User: A loop glutamate on my target, a DUF3081 domain-containing protein, meets both chains of an antibody Fv. What surrounds it?

Target: MKHTLLRIANELNELILHSDARIECQFARHNDETFTVYLLHFDDRYELCISHLSISTNYSDEEAQEIYEQMKRVIAGEELINE

Starting Fv: VH: EVQLVESGGGLVQPGGSLRLSCAASGFTSKNYVGHWVRQAPGKGLEWVASINLKDGITYYADSVKGRFTISADTSKNTAYLQMNSLRAEDTAVYYCARTRARPTEKTDDPGQYWGQGTLVTVSS VL: DIQMTQSPSSLSASVGDRVTITCRASQSRYIDLAWYQQKPGKAPKLLIYSATKLASGVPSRFSGSRSGTDFTLTISSLQPEDFATYYCQQYDFLSARLTFGQGTKVEIK

This is the structural model for those sequences.
């Protein structure tokens, strides 16, 4: 849902303000009905020194919540983005 | 062992349709993007379409938009390219490929895999 | 628009020569650049991934390097089996787009 993604993007931006992690948040439109929130994480431990998590408007609320909780752990420095 | 195998190529008249299949084996994650890439005789490699296998979002080259449809059936570990309104310039070897959807921690796995190709000939 | 500029389009060389092929990628922090070898009638074979990493089973005479958006494939001492066409390929993780250079045909002198 577009409004859920907007709320998530705003919450992520607030969390980023209080984190030492190198993080970017992007809110992108793919078409009239499909939006994605990207969390880009910069860390030298990744193969290309960058990785990302994403939540798209076609995800279930359950999937979106799971990925959002993972995004919070990454921002907090608690884990890296994995497979 | 990771493997991709294309099928469904053949001879078709202009305006006709074909459906290509890409059967995958050895993949343990949905965090891949499936691709179709083509190569016209004597020409370079041209990207055609992609599908993110986890979220189902699709992407198309302008040259095929509106005519081709990429899809996947994850239960069969197979991606498809439905090609409609075929033109002579669509004549090519079509490869399927997969790339990792995002980087991981450093690894010896390249995260990029290709099939062997299937020939599509569009000719009167 | 995403573009790759590969040069040269062809070159002639002798066995033992050092060969250098270049690509300029679009400005992006979040791409994977790979180099492929292709022989007639065959699928492309991965040589280099992550700009600089040698794929399994690829001879050590192949190497890749990066400076900003400029990428280089080097063959330190050309062998008879290296006469082929070489492609750089960029994968953009956000747009899911593959982009290929035009190819470099390496021919025997």
């Amino acid at each position: 849902m577009k409004h859920t993604l907007l709320r998530i993007a705003n919450e992520l931006n607030e969390l980023i303000l209080h984190s030492d992690a190198r993080i970017e948040c992007q809110f992108a439109r793919h078409n009239d009905e499909t939006f994605t929130v990207y969390l880009l994480h910069f860390d030298d431990r990744y193969e290309l020194c960058i990785s990302h998590l994403s939540i798209s408007t076609n995800y279930s609320d359950e999937e979106a919540q799971e990925i959002y909780e993972q995004m919070k752990r990454v921002i907090a420095g608690e884990e890296l983005i994995n497979e | 062992e990771v493997q991709l195998v294309e099928s469904g190529g053949g001879l078709v008249q202009p305006g006709g349709s074909l459906r290509l299949s890409c059967a995958a084996s050895g993949f343990t994650s949905k965090n891949y993007v499936g691709h179709w890439v083509r190569q016209a005789p004597g020409k370079g490699l041209e990207w055609v379409a992609s599908i993110n296998l986890k979220d189902g979002i699709t992407y198309y080259a302008d040259s095929v938009k509106g005519r081709f449809t990429i899809s996947a059936d994850t239960s069969k570990n197979t991606a498809y390219l439905q090609m409609n309104s075929l033109r002579a310039e669509d004549t090519a070897v079509y490869y399927c490929a997969r790339t990792r959807a995002r980087p991981t921690e450093k690894t010896d796995d390249p995260g990029q895999y290709w099939g062997q190709g299937t020939l599509v000939t569009v000719s009167s | 628009d995403i573009q790759m500029t590969q040069s040269p389009s062809s070159l002639s060389a002798s066995v033992g020569d050092r060969v250098t092929i270049t690509c300029r990628a679009s400005q992006s922090r979040y791409i994977d650049l790979a180099w492929y070898q292709q022989k007639p009638g065959k699928a492309p074979k991965l040589l280099i991934y992550s700009a600089t990493k040698l794929a399994s089973g690829v001879p050590s005479r192949f190497s890749g390097s990066r400076s900003g958006t400029d990428f280089t494939l080097t063959i330190s001492s050309l062998q008879p089996e290296d006469f082929a066409t070489y492609y750089c390929q960029q994968y953009d993780f956000l747009s899911a787009r593959l982009t290929f250079g035009q190819g470099t045909k390496v021919e025997i002198k």

Expert: All structures and outcomes here come from a structure prediction model, so real binding may differ. Numbering is sequential along each chain; binder residues carry VH or VL, and unprefixed residues are the target's.

That glutamate, Glu47, hydrogen-bonds to the CDR-H3 backbone and VL Ser50, and forms a salt bridge with VL Lys53. Nearby, CDR-H3 and CDR-L1 cover strand residues from Leu48 to His52, while CDR-H2 reaches Asn58 and Tyr59.

User: What does VH p.Ala101Glu with VL p.Ser50Gln/p.Lys53Phe do?

Expert: It comes out far behind the start in the prediction. Both CDR-L2 substitutions remove polar bonds to Glu47: glutamine loses the hydrogen bond, and phenylalanine keeps contact but cannot pair charges. The new VH glutamate only grazes the target. Stripping partners from Glu47 may contribute.

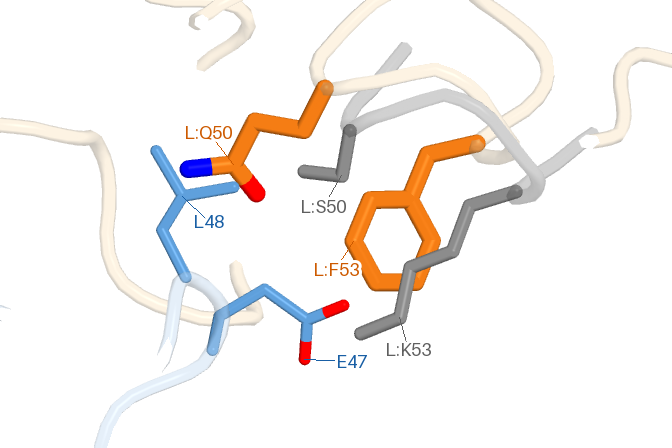
VL p.Ser50Gln/p.Lys53Phe beside Glu47 and Leu48, with old side chains gray, new ones orange and target residues blue. These views use one predicted model apiece and draw its polar contacts as dashes; the text counts only contacts that most of the models share.

User: And VH p.Lys54Trp/p.Thr104Gln with VL p.Leu94Tyr?

Expert: By the model, this variant is much less likely to bind. Originally VH Thr104 rests against Glu83 and VL Leu94 against Tyr38, while VH Lys54 brushes Tyr59. All three replacements are larger, but with no reliable pose, crowding is only a guess.

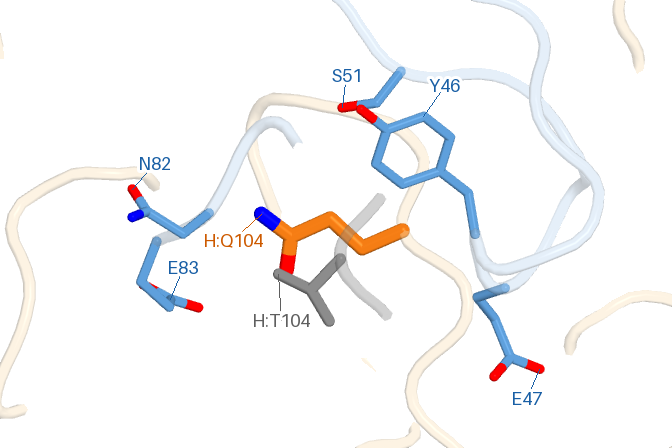
VH p.Thr104Gln, overlaid on the earlier pose, near Glu47 and Glu83.

User: What about VH p.Ala101Ile/p.Thr104Val with VL p.Ile31Phe?

Expert: This comes out ahead in the prediction and becomes the baseline. VH Val104 keeps the backbone bond to Glu47, which needs no threonine hydroxyl, but leaves Glu83. The other two positions still make only glancing contact. VH Arg102 shifts from Ile81 and Asn82 to bond with the His52 backbone. CDR-H3 may settle differently, though no single substitution can be credited.

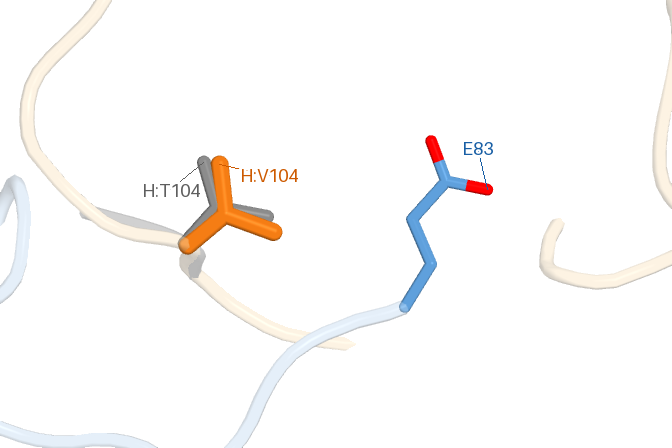
VH p.Thr104Val beside Glu83.

User: How does VH p.Arg102Leu/p.Thr107Ser with VL p.Lys53Trp fare?

Expert: It falls far behind the new baseline, and the model cannot place it confidently. Leucine lacks the hydrogen-bonding side chain VH Arg102 offers near His52, and tryptophan cannot replace the VL Lys53 salt bridge to Glu47. Either could matter; serine could in principle keep the VH Thr107 backbone bond to Glu47.

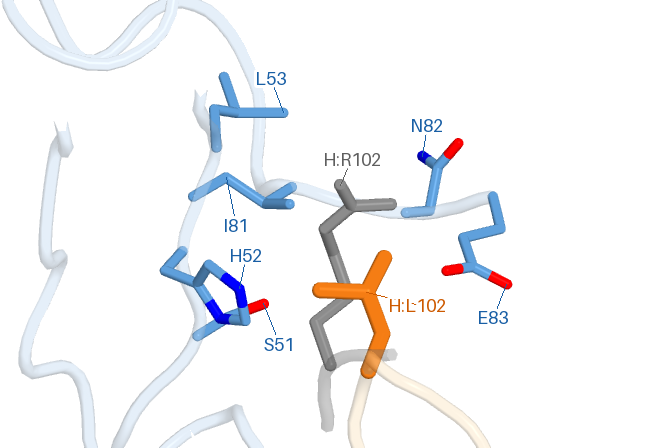
VH p.Arg102Leu with His52, Ile81 and Glu83.

User: And VH p.Lys106His with VL p.Tyr30Val/p.Ser50Tyr?

Expert: The model rates it more likely to bind, so all three substitutions carry forward. VH His106 trades backbone contacts at Asp44 and Arg45 for packing and a backbone bond at Glu47. VL Tyr50 gives up serine's Glu47 bond to lie against Leu48, a reasonable nonpolar partner for a ring. VL Val30 loses tyrosine's contacts from Ile50 to His52, but CDR-H2 gains a salt bridge to Glu63 and a hydrogen bond to Ser56. Together, the gains apparently outweigh the losses.

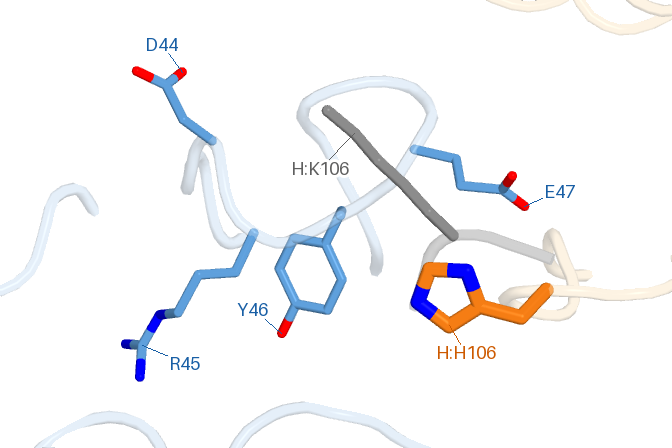
VH p.Lys106His along the target loop from Asp44 to Glu47.

User: What happens with VH p.Arg102Ser/p.Val104Tyr and VL p.Arg29His?

Expert: The prediction puts it far behind the updated baseline. Two salt bridges disappear with the arginines: VH Arg102 to Glu83 and VL Arg29 to Glu24. Serine bonds to Ser51 and His52, and tyrosine spreads over the target's C-terminal residues, but these seem poor compensation for the charge pairs.

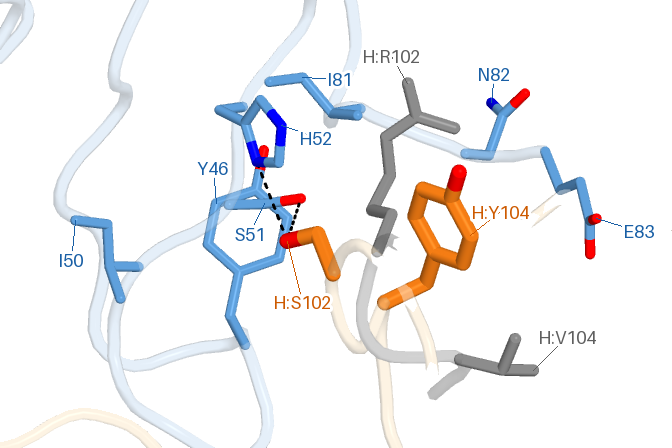
VH p.Arg102Ser/p.Val104Tyr near Ser51, His52 and Ile81 to Glu83.

User: How about VH p.Ile57Thr with VL p.Tyr50Trp/p.Leu94Gln?

Expert: Binding is much less likely by the model, which finds no dependable pose. In the baseline, VH Ile57 touches His30 and Thr34, and VL Leu94 touches Tyr38. Polar replacements may weaken that packing, and tryptophan may fit Leu48 less well than tyrosine.

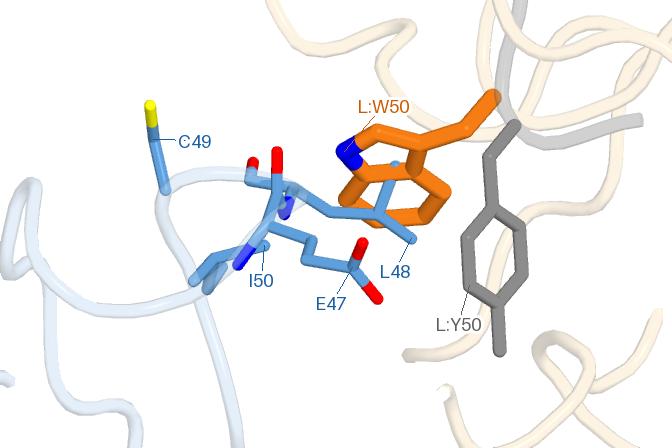
VL p.Tyr50Trp, overlaid on the earlier pose, near Glu47 and Leu48.

User: And VH p.Asp55Glu/p.Glu105Lys with VL p.Leu94Asp?

Expert: It lands far behind in the prediction, with its placement uncertain. Lysine might have relieved the repulsion between VH Glu105 and Glu47. However, aspartate puts a charge where leucine met Tyr38, and lengthening VH Asp55 could disturb its fit at Ser56. These effects cannot be separated.

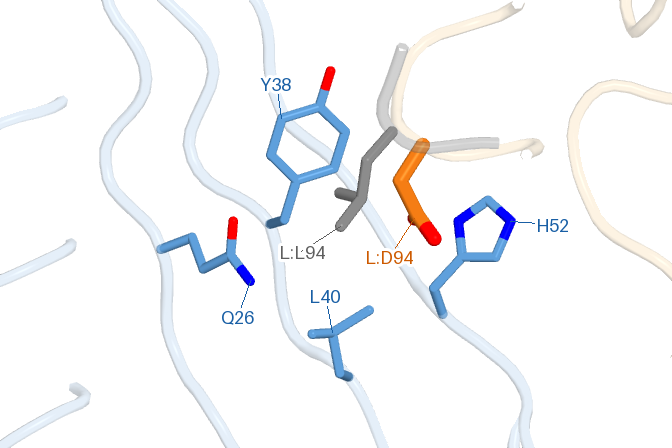
VL p.Leu94Asp, overlaid on the earlier pose, near Tyr38 and Leu40.

User: What does VH p.His106Lys with VL p.Arg29Ile/p.Tyr50Ser give?

Expert: A variant much less likely to bind, by the model. The two reversions do not recover their original bonds: lysine has no stable contact, and serine only skims Glu47 and Leu48. VL Ile29 keeps Phe42 but loses the Glu24 salt bridge. A residue's contacts seem to depend on the surrounding sequence.

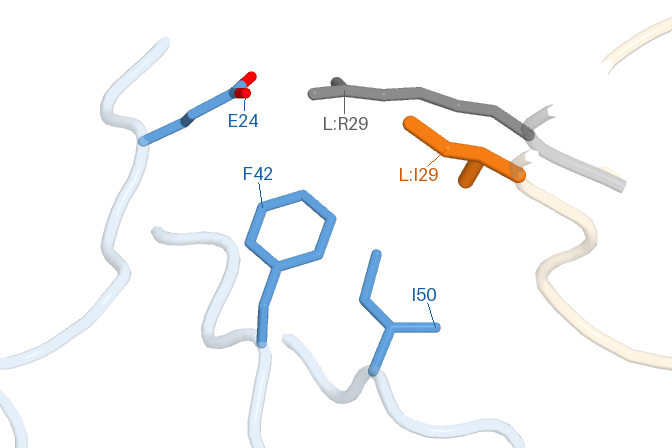
VL p.Arg29Ile with Glu24, Phe42 and Ile50.

User: And VH p.Asp55Tyr/p.Arg102Tyr with VL p.Lys53Arg?

Expert: This comes out far behind, without a trustworthy predicted pose. VL Arg53 retains the charge that pairs with Glu47, so suspicion falls more on the tyrosines: one replaces a compact partner of Ser56, the other the charge facing Glu83.

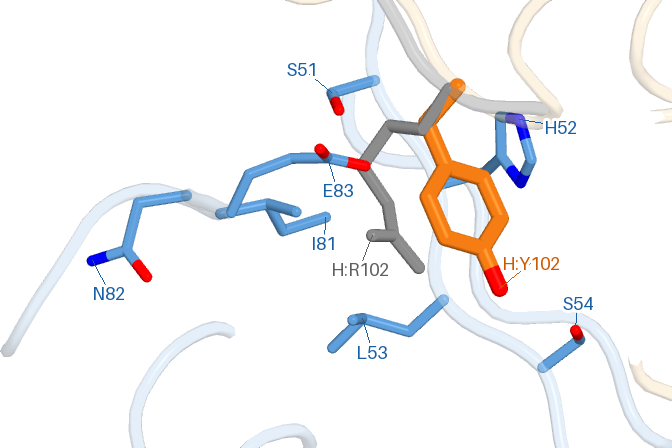
VH p.Arg102Tyr, overlaid on the earlier pose, near His52, Ile81 and Glu83.

User: What about VH p.Asp55Glu/p.Val104Met with VL p.Tyr50Arg?

Expert: The model finds it less likely to bind. VH Glu55 bonds to Ser54, Ser56 and Tyr59, methionine stays against Glu83, and VL Arg50 exchanges Leu48 packing for a Glu47 salt bridge. VH Pro103 also leaves Leu48, and VL Arg29 leaves Phe42, suggesting that extra polar bonds do not repay lost packing.

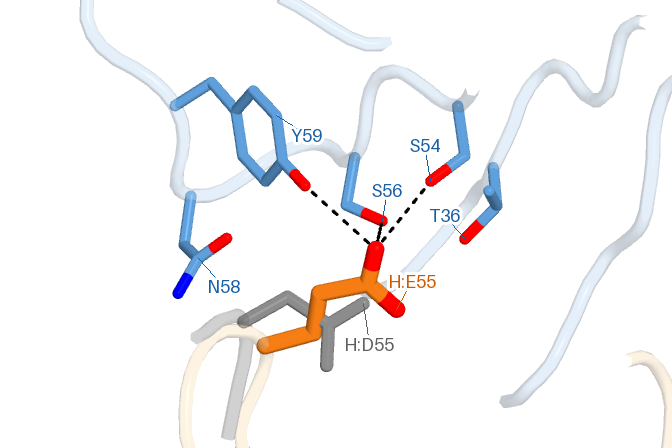
VH p.Asp55Glu among Ser54, Ser56, Asn58 and Tyr59.

User: How does VH p.Arg102Asn/p.Glu105Ser with VL p.Leu94Thr compare?

Expert: It is far behind in the prediction. Asparagine keeps the bond to the His52 backbone but reaches neither Ile81 nor Glu83. Serine largely releases Tyr46 and Glu47, and VL Thr94 swaps Tyr38 packing for a backbone bond. The smaller side chains probably cover too little surface.

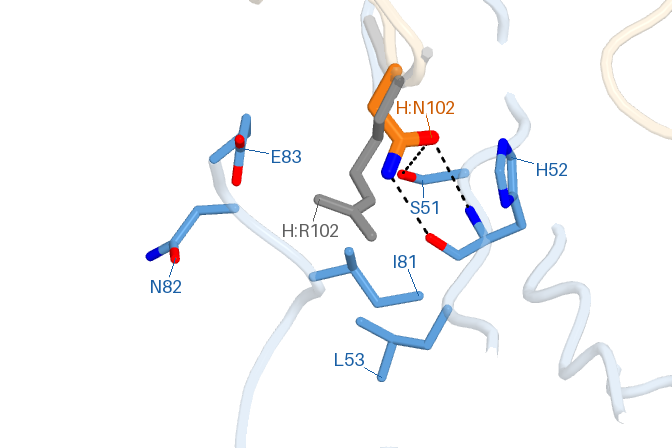
VH p.Arg102Asn with Ser51, His52, Ile81 and Glu83.

User: And VH p.Tyr59Ala with VL p.Arg29Tyr/p.Phe93Met?

Expert: By the model, binding becomes much less likely. Alanine loses the ring's contact with His30, and VL Tyr29 holds neither Glu24 nor Phe42. In CDR-L3, VL Phe93 spans Leu40, Ile50 and His52, whereas methionine retains only His52. A broad ring may suit that patch better.

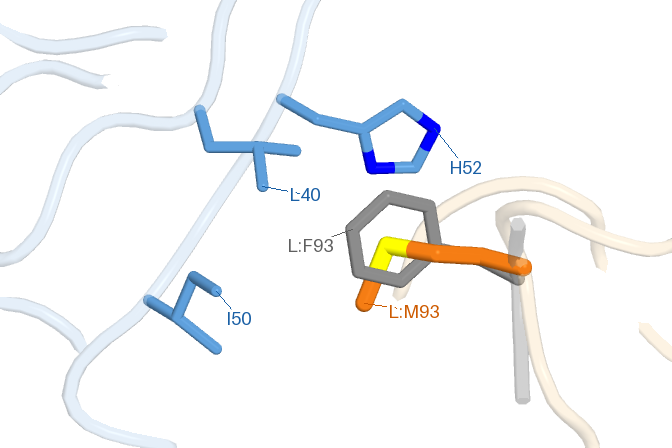
VL p.Phe93Met beside Leu40, Ile50 and His52.

User: What follows from VH p.Arg102Tyr/p.Pro103Ile/p.Glu105Tyr?

Expert: The prediction places it behind the baseline. VH Ile103 adds Ile50 to its Leu48 contact, and VH Tyr105 removes the like charge near Glu47 while bonding to the Leu48 and Ile50 backbones. Yet VH Tyr102 hardly engages the target, and losing arginine's contacts may outweigh those gains.

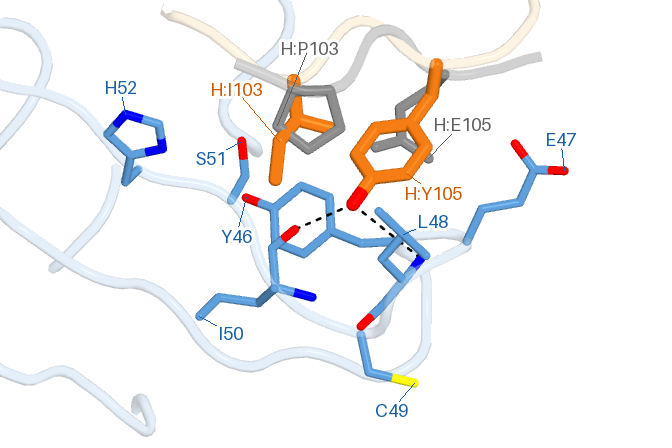
VH p.Pro103Ile/p.Glu105Tyr along Tyr46 to His52.

User: And VL p.Arg29Leu/p.Phe31Thr/p.Tyr50Ser?

Expert: It is less likely to bind, by the model. Leucine lies against Phe42 and Ile50 but cannot pair with Glu24. Threonine and serine only brush Ile50 and Leu48, where the two rings packed. Both lost charge pairing and thinner nonpolar cover are plausible causes.

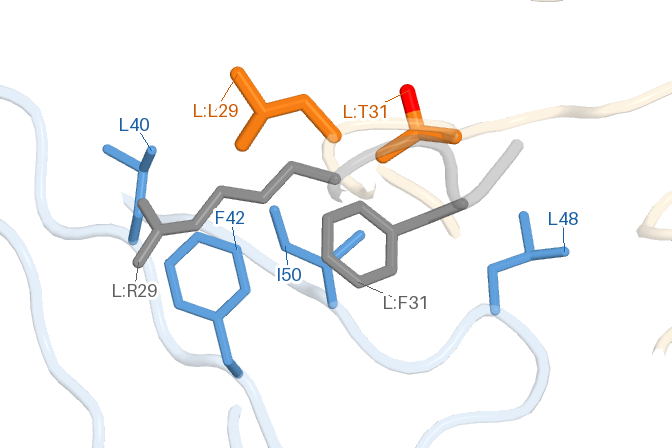
VL p.Arg29Leu/p.Phe31Thr near Phe42, Leu48 and Ile50, with the old binder overlaid on the new pose.

User: Which design is best overall, and what does this target want?

Expert: The predicted best carries VH p.Ala101Ile/p.Thr104Val/p.Lys106His and VL p.Tyr30Val/p.Ile31Phe/p.Ser50Tyr.

Its sequence: VH: EVQLVESGGGLVQPGGSLRLSCAASGFTSKNYVGHWVRQAPGKGLEWVASINLKDGITYYADSVKGRFTISADTSKNTAYLQMNSLRAEDTAVYYCARTRIRPVEHTDDPGQYWGQGTLVTVSS VL: DIQMTQSPSSLSASVGDRVTITCRASQSRVFDLAWYQQKPGKAPKLLIYYATKLASGVPSRFSGSRSGTDFTLTISSLQPEDFATYYCQQYDFLSARLTFGQGTKVEIK

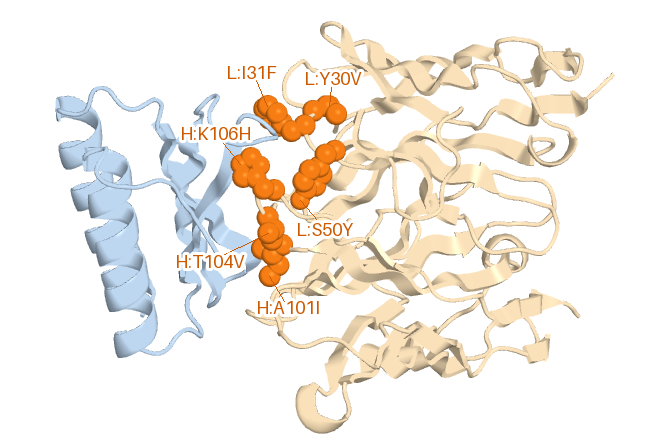
The whole final complex, with the target pale blue, the binder pale orange and side chains that differ from the start as orange spheres.

Substitutions always come in groups, so individual preferences are inferences. The predictions favor positive side chains facing the target's glutamates: VH Arg102 at Glu83, VL Arg29 at Glu24, VL Lys53 at Glu47 and VH Lys54 at Glu63. They favor nonpolar or aromatic cover on the strands, with VH Pro103 and VL Tyr50 on Leu48, VL Phe31 and VL Phe93 on Ile50, and VL Leu94 on Tyr38. Hydrogen bonds complete the interface, from compact VH Asp55 to Ser56 and from the CDR-H3 backbone to Glu47 and His52.

They argue against replacing VH Arg102, VL Arg29 or VL Leu94, since every variant doing so falls behind, and against trading packing on Leu48 for extra polar bonds.